Mutating a minibinder against a DUF309 domain-containing protein

The target is a DUF309 domain-containing protein from Planctomycetota.

Target sequence: MPPEGLSLHDERAGWLEGVRLFNDGHFFEAHNAWEEIWHRVTDRRREKFYRAVIQAAVTLELLRRGRAVGVRQVYVSCLKLFEGLPETFMGLHIPGFVAKLRHAIEPVIEDLETRTTRIDPTRLFAIELEYDAFADSRNGEAARIERDPAAGCPETDGAAPPK

Starting minibinder: SPLEQIADLKEEAGPSFKEVLKESGSKESIEKFLRGYAKKKGIDPEKFAKFFMDNYEELVEVFKLLPPR

This is the structural model for those sequences.
């Protein structure tokens, strides 16, 4: 089936649903929510961003499952996907997020001989968004996906039509 | 590192590798694919395949949890 256009309204809803699920500790469900929108996102940097946060959620899901090797592998993949993205993107301060993720999985990456693990609840964290990346979509401007969307905002795109 | 090499495998040959995992399930077919990939990348084929196969269940679980392309 050819992908139908994903409106900015629907993308925002899926993005925030994944954030809510992640923050509730439902990492498998968070990755599913983000996958649903990722397949239909055509912007190169947003596509890469969704792949990165999907893999962050899978990192924590594998941590919950006790899969130390899997945690290390997906964490490395996640870091590589975040490379080259703006420091603050989609409302997320990426270095801060990565630091919290690293802290949550620290025992697994500090001892490479460990083959099993479990979540330490005191190391879990919430995604904290600094701004609503889609706040200006109502007035026809592109969402503030980066920190400076105003220069590149298309005034006529209140919803993202398919490209 | 072998972890970074697997990250590169996912990015560069993920869909092809997922078909091998899905289609056969044979460890022999998987090792053959991994060695072929490693040779193309200038990576030691025996070390790369051995690392993957030593951690087979967890690494296959990774590919099952991540979206196909």
């Amino acid at each position: 089936m050819p992908p139908e256009g994903l409106s900015l309204h629907d993308e925002r809803a899926g993005w925030l649903e994944g954030v809510r699920l992640f923050n509730d500790g439902h990492f498998f469900e968070a990755h599913n929510a983000w996958e649903e929108i990722w397949h239909r996102v055509t912007d190169r940097r947003r596509e890469k961003f969704y792949r990165a946060v999907i893999q962050a959620a899978v990192t924590l899901e594998l941590l919950r499952r006790g899969r130390a090797v899997g945690v290390r592998q997906v964490y490395v993949s996640c870091l590589k996907l975040f490379e080259g993205l703006p420091e603050t993107f989609m409302g997320l301060h990426i270095p801060g997020f990565v630091a919290k993720l690293r802290h949550a999985i620290e025992p697994v990456i500090e001892d490479l001989e460990t083959r099993t693990t479990r979540i330490d609840p005191t190391r879990l964290f919430a995604i904290e968004l600094e701004y609503d990346a889609f706040a200006d979509s109502r007035n026809g401007e592109a969402a503030r996906i980066e920190r400076d969307p105003a220069a590149g905002c298309p005034e006529t795109d209140g919803a993202a039509p398919p490209k | 590192s072998p972890l970074e090499q697997i990250a590169d495998l996912k990015e560069e040959a993920g869909p092809s590798f997922k078909e091998v995992l899905k289609e056969s399930g044979s460890k022999e077919s998987i090792e053959k694919f991994l060695r072929g990939y490693a040779k193309k990348k200038g990576i030691d084929p025996e070390k790369f395949a051995k690392f993957f196969m030593d951690n087979y269940e967890e690494l296959v679980e990774v590919f099952k949890l991540l979206p196909p392309r």

The structures here are computed, so every effect on binding is a prediction and not a measurement.

We begin with A7P+L66F+P67A, and predicted affinity falls sharply. Binder position 7 shifts from the target's K80 toward Q73, position 66 trades Q55 for V74, and position 67 trades E35 for W38. The binder's D8 also loses its salt bridge to target K80. Proline may distort the first helix, though the three mutations cannot be judged separately. The starting design remains the running best.

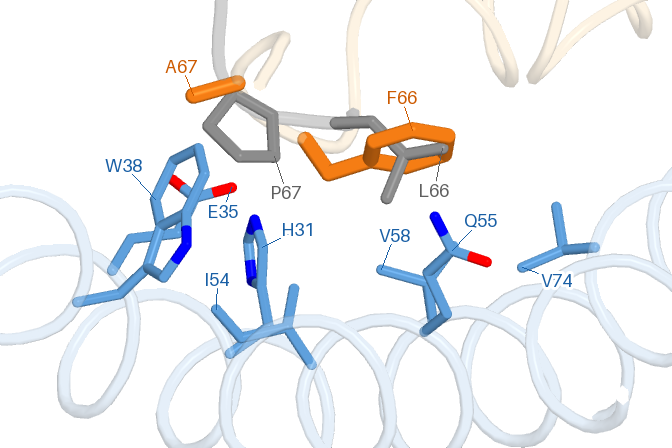
L66F+P67A near target E35, W38, Q55, V58 and V74, with old side chains in gray, new ones in orange and target residues in blue. Each close-up shows one of several predicted models, with close polar atoms joined by dashes; the text goes by what most predictions agree on, which may be fewer bonds.

Step two, E58Q+P67R+R69K, is predicted to be beneficial. The binder's Q58 keeps the hydrogen bonds that glutamate made to the backbone of target A68, V69 and G70, and adds one to the backbone of R115. Where proline only rested against target E35, the new arginine forms salt bridges with E35 and E36. Binder K69 stays against target W38 and gains a salt bridge to E47. Positive charges plausibly suit this acidic patch, but the credit is shared. All three mutations enter the running best.

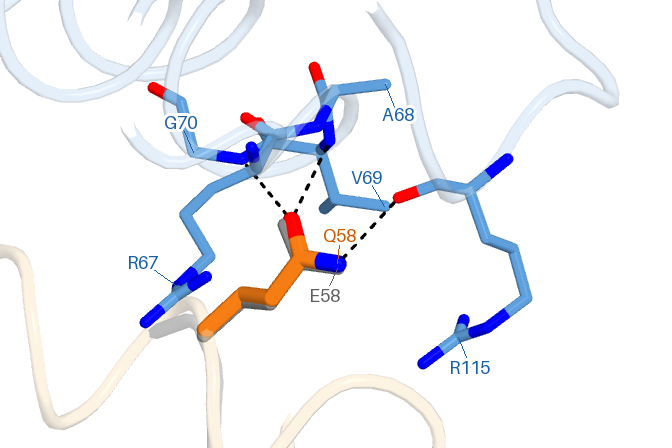
E58Q beside target R67, A68, V69, G70 and R115.

With L3E+R67N+P68I, the binder is much less likely to bind, by the model, which cannot place it with confidence. That leaves only the old contacts to reason from. Binder L3 lay against target R72, Q73 and V76, a snug place for a hydrocarbon side chain, and asparagine at 67 gives up the charge that paired with target E35 and E36. The binder's P68 hardly met the target.

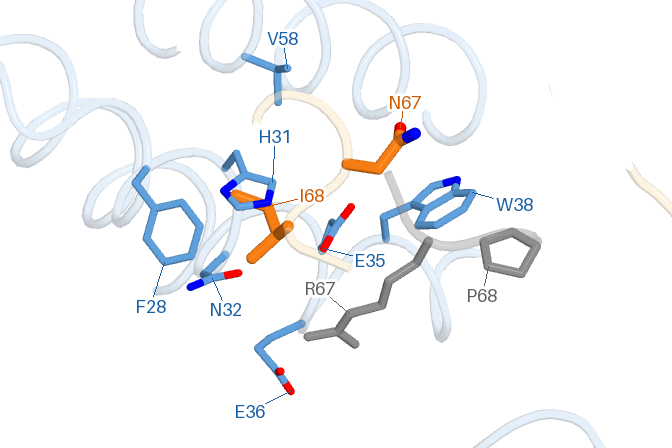
R67N+P68I laid onto the earlier pose, near target H31, E35, E36 and W38.

K41E+L59N+L65F also ranks far worse and yields no reliable complex. Binder K41 had no steady target contact, but L59 sat against target V69 and Q73, and L65 against F28, V58, L62 and R65. A polar residue at 59 and a rigid ring at 65 could each disturb that largely nonpolar packing.

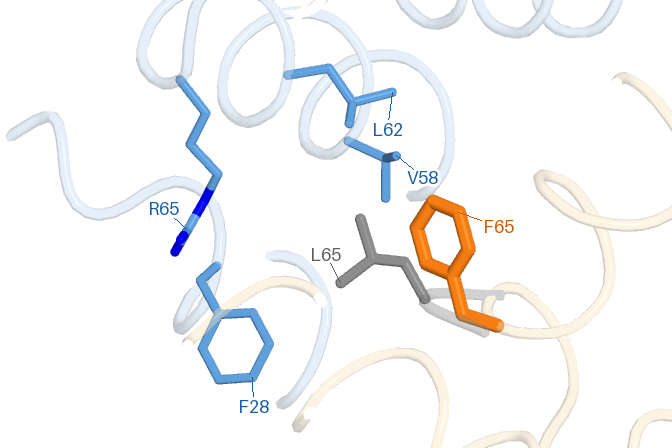
L65F with target F28, V58, L62 and R65.

Next comes L65D+L66Y+P68F, predicted to be strongly deleterious, with the binder's position uncertain. Aspartate would bring a charge into the hydrophobic site that held binder L65, and burying a charge is usually costly. Tyrosine also adds bulk where binder L66 met target Q55 and V58.

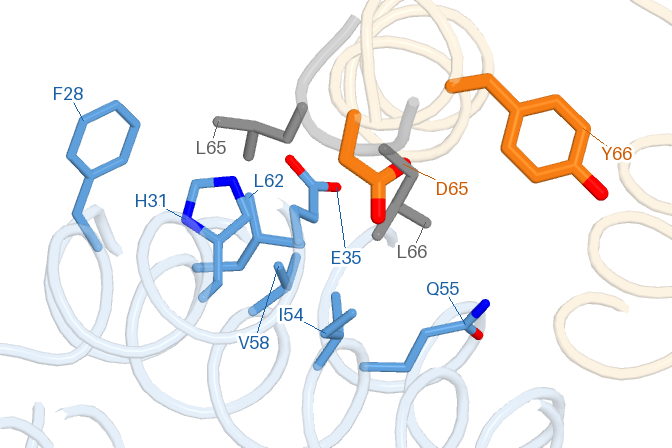
L65D+L66Y laid onto the earlier pose, among target F28, H31, Q55, V58 and L62.

For I6L+Q58T+R67I, predicted affinity drops steeply. Leucine at binder position 6 still touches target Q73. Threonine at 58 keeps contact with target V69 but loses all of glutamine's backbone hydrogen bonds, probably because it is too short to reach. Isoleucine at 67 makes no steady contact, so the salt bridges to target E35 and E36 go too.

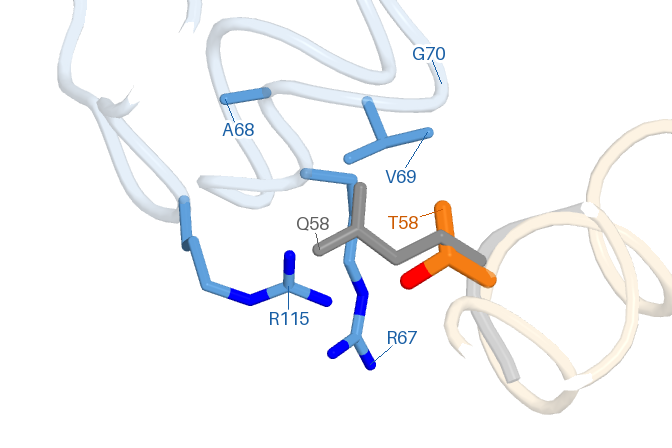
Q58T beside target R67, A68, V69, G70 and R115.

Step seven, L3A+I6N+R67N, ranks far below the running best, and the model finds no dependable placement. Binder L3 and I6 both leaned on target Q73, with L3 also covering R72 and V76. Alanine and asparagine offer much less nonpolar surface there, and position 67 again loses its charge.

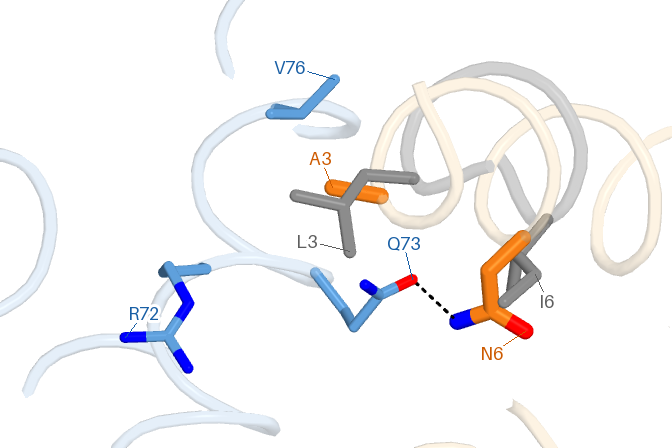
L3A+I6N with target R72, Q73 and V76.

L3I+L65F+K69E makes binding far less likely in the model. Isoleucine keeps the target neighbors of binder L3, but the backbone hydrogen bond to Q73 is lost. Binder F65 still meets target F28 and V58, yet loses L62 and the backbone hydrogen bond to H31. Reversing the charge at 69 exchanges target W38 and E47 for a salt bridge with R51. A new salt bridge, we see, is no guarantee of a better design.

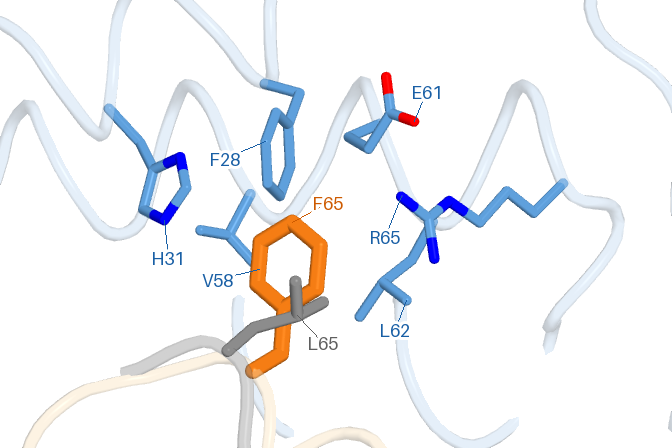
L65F among target F28, H31, V58, E61, L62 and R65.

D54E+L65Y+K69V is predicted to be highly deleterious. Binder position 54 only grazes target R115, before and after. Tyrosine at 65 hydrogen-bonds to target R65 but, like phenylalanine, gives up L62 and the backbone bond to H31, suggesting that rings fit this site differently from leucine. Valine at 69 scarcely reaches target W38 and cannot pair with E47.

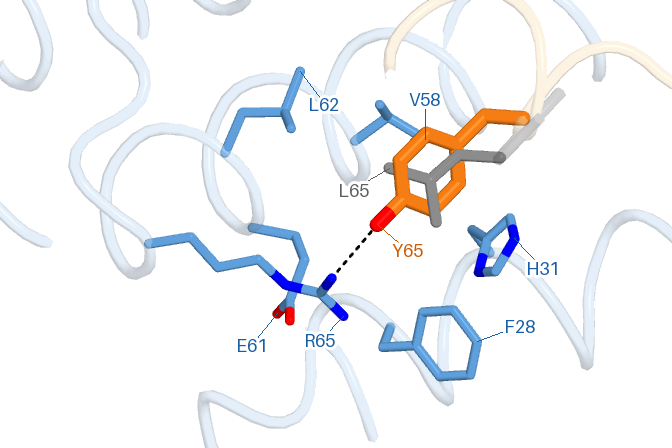
L65Y among target F28, H31, V58, E61, L62 and R65.

Now take Q58T+E61Y+K69N, which ranks much worse and leaves the complex unresolved. Each mutation replaces a polar anchor. Binder Q58 bonded to the target's backbone, binder E61 paired with target R65 and R67, and binder K69 paired with target E47. Neither tyrosine nor asparagine can make those salt bridges.

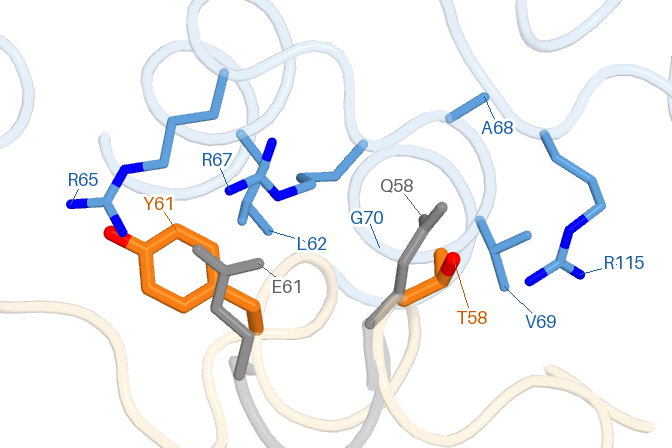
Q58T+E61Y laid onto the earlier pose, near target R65, R67, V69, G70 and R115.

L3I+I6V+L59A brings a large fall in predicted affinity, with no trustworthy binding position. These look like mild changes, but all three binder residues touched target Q73. Reshaping one and shortening two may leave too little packing where the binder's first and fourth helices meet the target together.

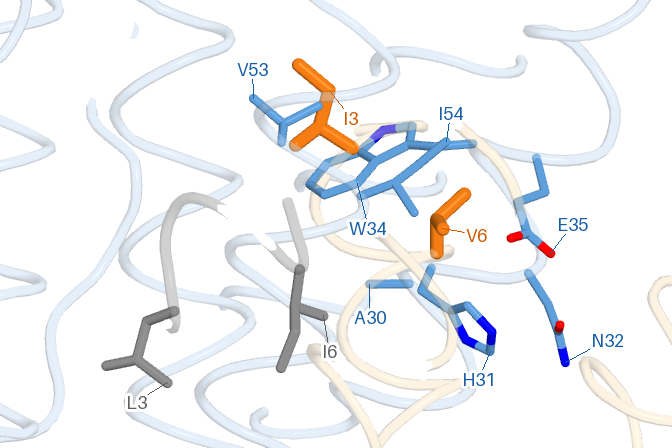
L3I+I6V laid onto the earlier pose, with target H31, W34, E35 and I54.

In step twelve, I6L+Q58F+R67D is far less likely to bind, according to a model that cannot settle on a pose. Phenylalanine has no polar group to replace the hydrogen bonds of binder Q58. Aspartate at 67 would face target E35 and E36, where repulsion is likely. Binder position 6, beside target Q73, changes only in branching.

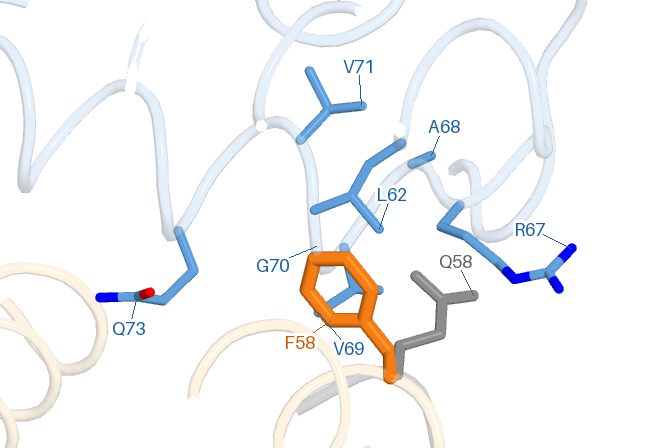
Q58F laid onto the earlier pose, beside target R67, A68, V69 and G70.

With K10R+K18Y+M53L, predicted affinity rises. Arginine at binder position 10 keeps lysine's hydrogen bonds to target Q73 and S77 and drops the one to Q55. Positions 18 and 53 have no steady target contact before or after. Elsewhere, binder D54 gains a backbone hydrogen bond with target R115 and L66 reaches V74, while binder R67 loses its salt bridge to E36 and some contact with E35. The contacts do not clearly explain the gain, which might come from within the binder's own fold. This becomes the running best, with all three mutations kept.

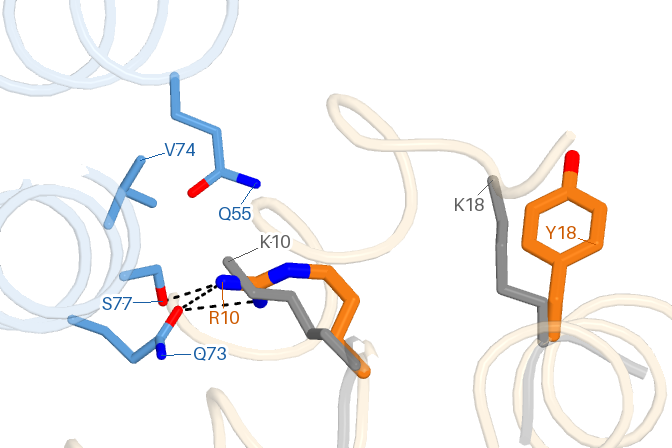
K10R+K18Y, with target Q55, Q73, V74 and S77.

E11L+P68S+K69H ranks far worse than that design. Leucine at binder position 11 meets target S77 and L81 but sacrifices the salt bridge to R51. Serine at 68, like proline, only brushes the target. Histidine at 69 keeps target W38, hydrogen-bonds to E35 and touches R51 and I54, but loses E47. The new contacts apparently do not make up for the lost charge pairs.

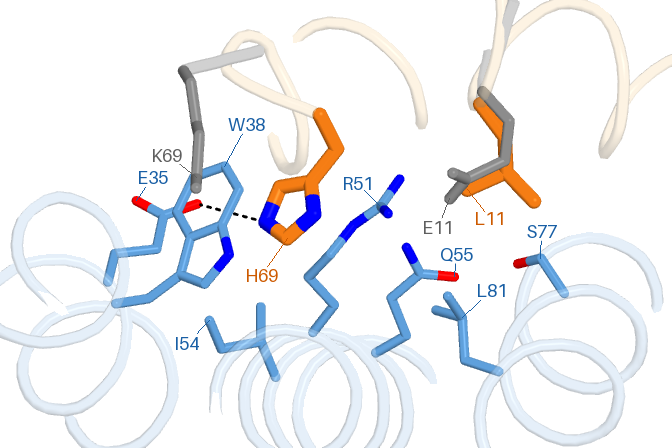
K69H+E11L, with the old binder laid onto the new pose, near target E35, W38, R51, S77 and L81.

The model predicts L3S+E11Q+D54Y to be strongly deleterious. Serine at binder position 3 still touches target Q73 and V76, but R72 and the backbone bond to Q73 are lost. Glutamine at 11 has nearly the shape of glutamate without its charge, and only skims target R51. Tyrosine at 54 adds packing against target R115, which does not rescue the combination.

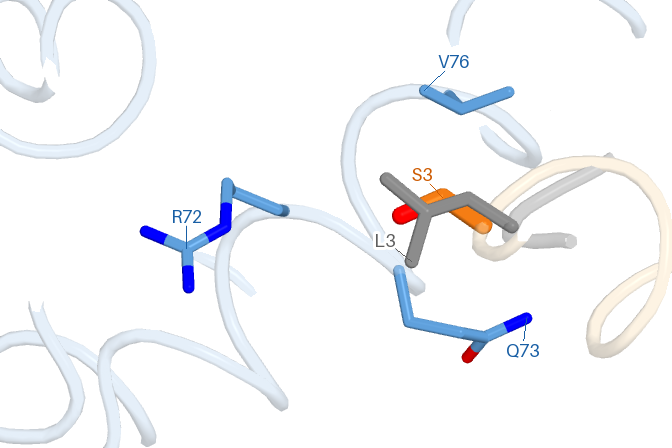
L3S with target R72, Q73 and V76.

After D8F+E61Q+L65A, predicted affinity is much lower and the binder has no well-defined place on the target. Binder D8 paired with target K80, and binder E61 with target R65 and R67; both charges are now gone. Alanine would also leave much of the leucine site at 65 empty. Any of these could contribute.

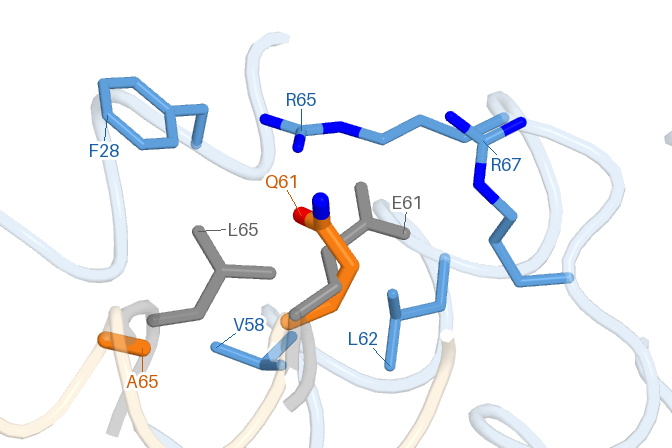
L65A+E61Q laid onto the earlier pose, near target F28, V58, L62, R65 and R67.

Step seventeen is N55E+Q58Y+V62Q, and it ranks much worse, without a credible pose. Binder N55 touched target V69 and hydrogen-bonded to R115, Q58 bonded to the nearby target backbone, and V62 fitted against target G70 and V74. Glycine lets a partner come very close, so larger side chains at 58 and 62 may simply lack room.

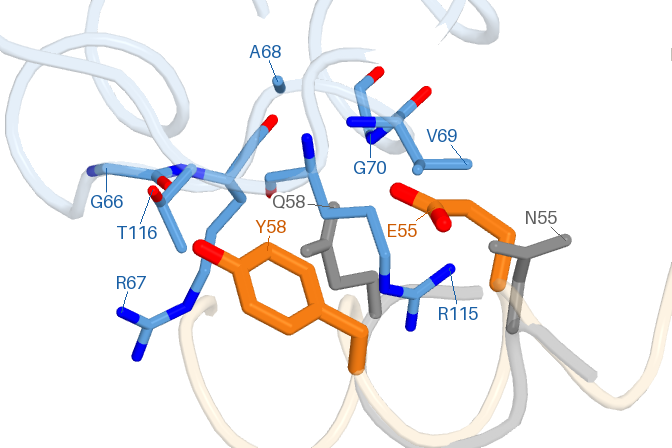
Q58Y+N55E laid onto the earlier pose, beside target R67, V69, G70 and R115.

I30V+Q58E+K69R is predicted to be about neutral. Binder position 30 has no steady target contact. Glutamate at 58 keeps the backbone bonds to target V69 and G70 and loses those to A68 and R115. Arginine at 69 preserves the contacts with target W38, H39 and E47, and adds bonds to the backbone of H39 and V41. Both return to their starting residues, so either choice seems tolerated, although a loss and a gain could be canceling. The running best is unchanged.

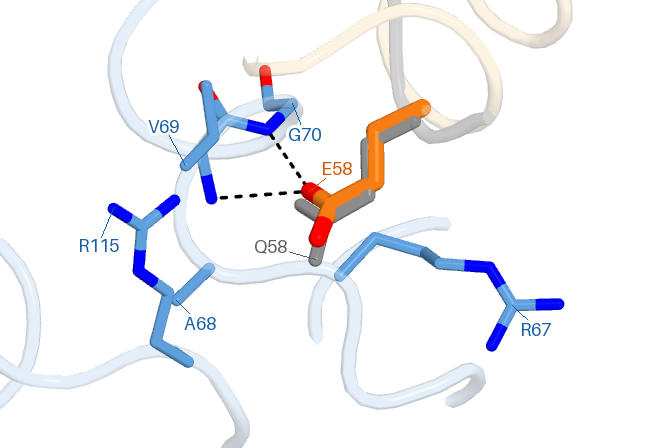
Q58E beside target R67, A68, V69, G70 and R115.

L3Q+N55D+L65A leaves the design far less likely to bind, by the model, and its placement is unreliable. Binder position 3 turns polar beside target V76, position 55 loses its amide beside R115, and position 65 loses most of its reach toward F28, V58 and L62. Removing both leucines is a plausible cause.

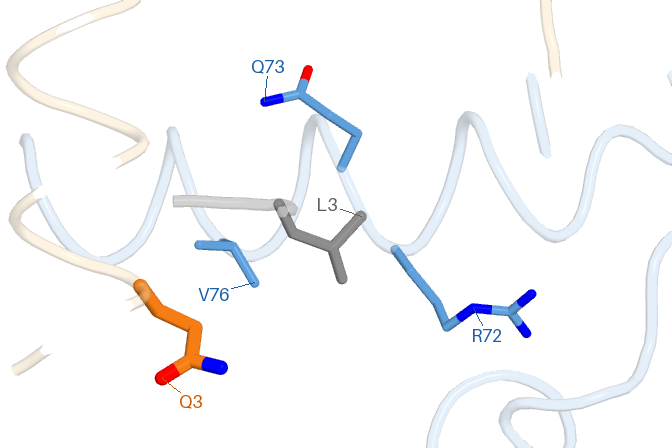
L3Q laid onto the earlier pose, with target R72, Q73 and V76.

The best design overall is the one from step thirteen, carrying K10R+K18Y+M53L+E58Q+P67R+R69K. It ranks better than the start, and its interface is predicted with confidence.

Final sequence: SPLEQIADLREEAGPSFYEVLKESGSKESIEKFLRGYAKKKGIDPEKFAKFFLDNYEQLVEVFKLLRPK

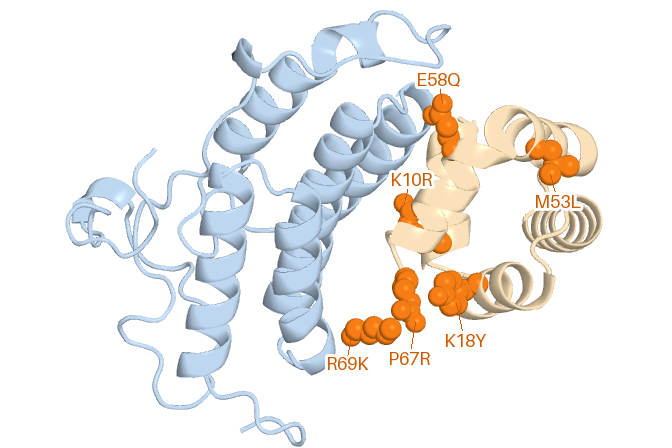
The final complex, with the target in pale blue, the binder in pale orange and side chains that differ from the start as orange spheres.

So what does this target want? Since mutations always came in groups, the answer rests on patterns. The predictions favor leucine at binder position 3, against target R72, Q73 and V76, and at 65, against F28, V58, L62 and R65. Every variant that replaced either ranked far worse. The binder's I6, L59, V62 and L66 complete the aliphatic packing around target Q73, G70, V74 and V58.

Around that core, the predictions favor glutamine or glutamate at binder position 58, long enough to bond to the backbone of target V69 and G70, with N55 bonding to target R115. Arginine or lysine at 10 reaches target Q73 and S77. Acidic binder residues at 8, 11 and 61 meet target K80, R51 and the R65 and R67 pair, respectively, while lysine or arginine at 69 lies along target W38 and pairs with E47. Arginine at binder position 67 is retained too, though its contacts are not steady in the final model.

The predictions argue against proline within the first helix, rings or short side chains at 58 and 65, smaller or polar residues in the aliphatic core, and neutralizing or reversing the paired charges.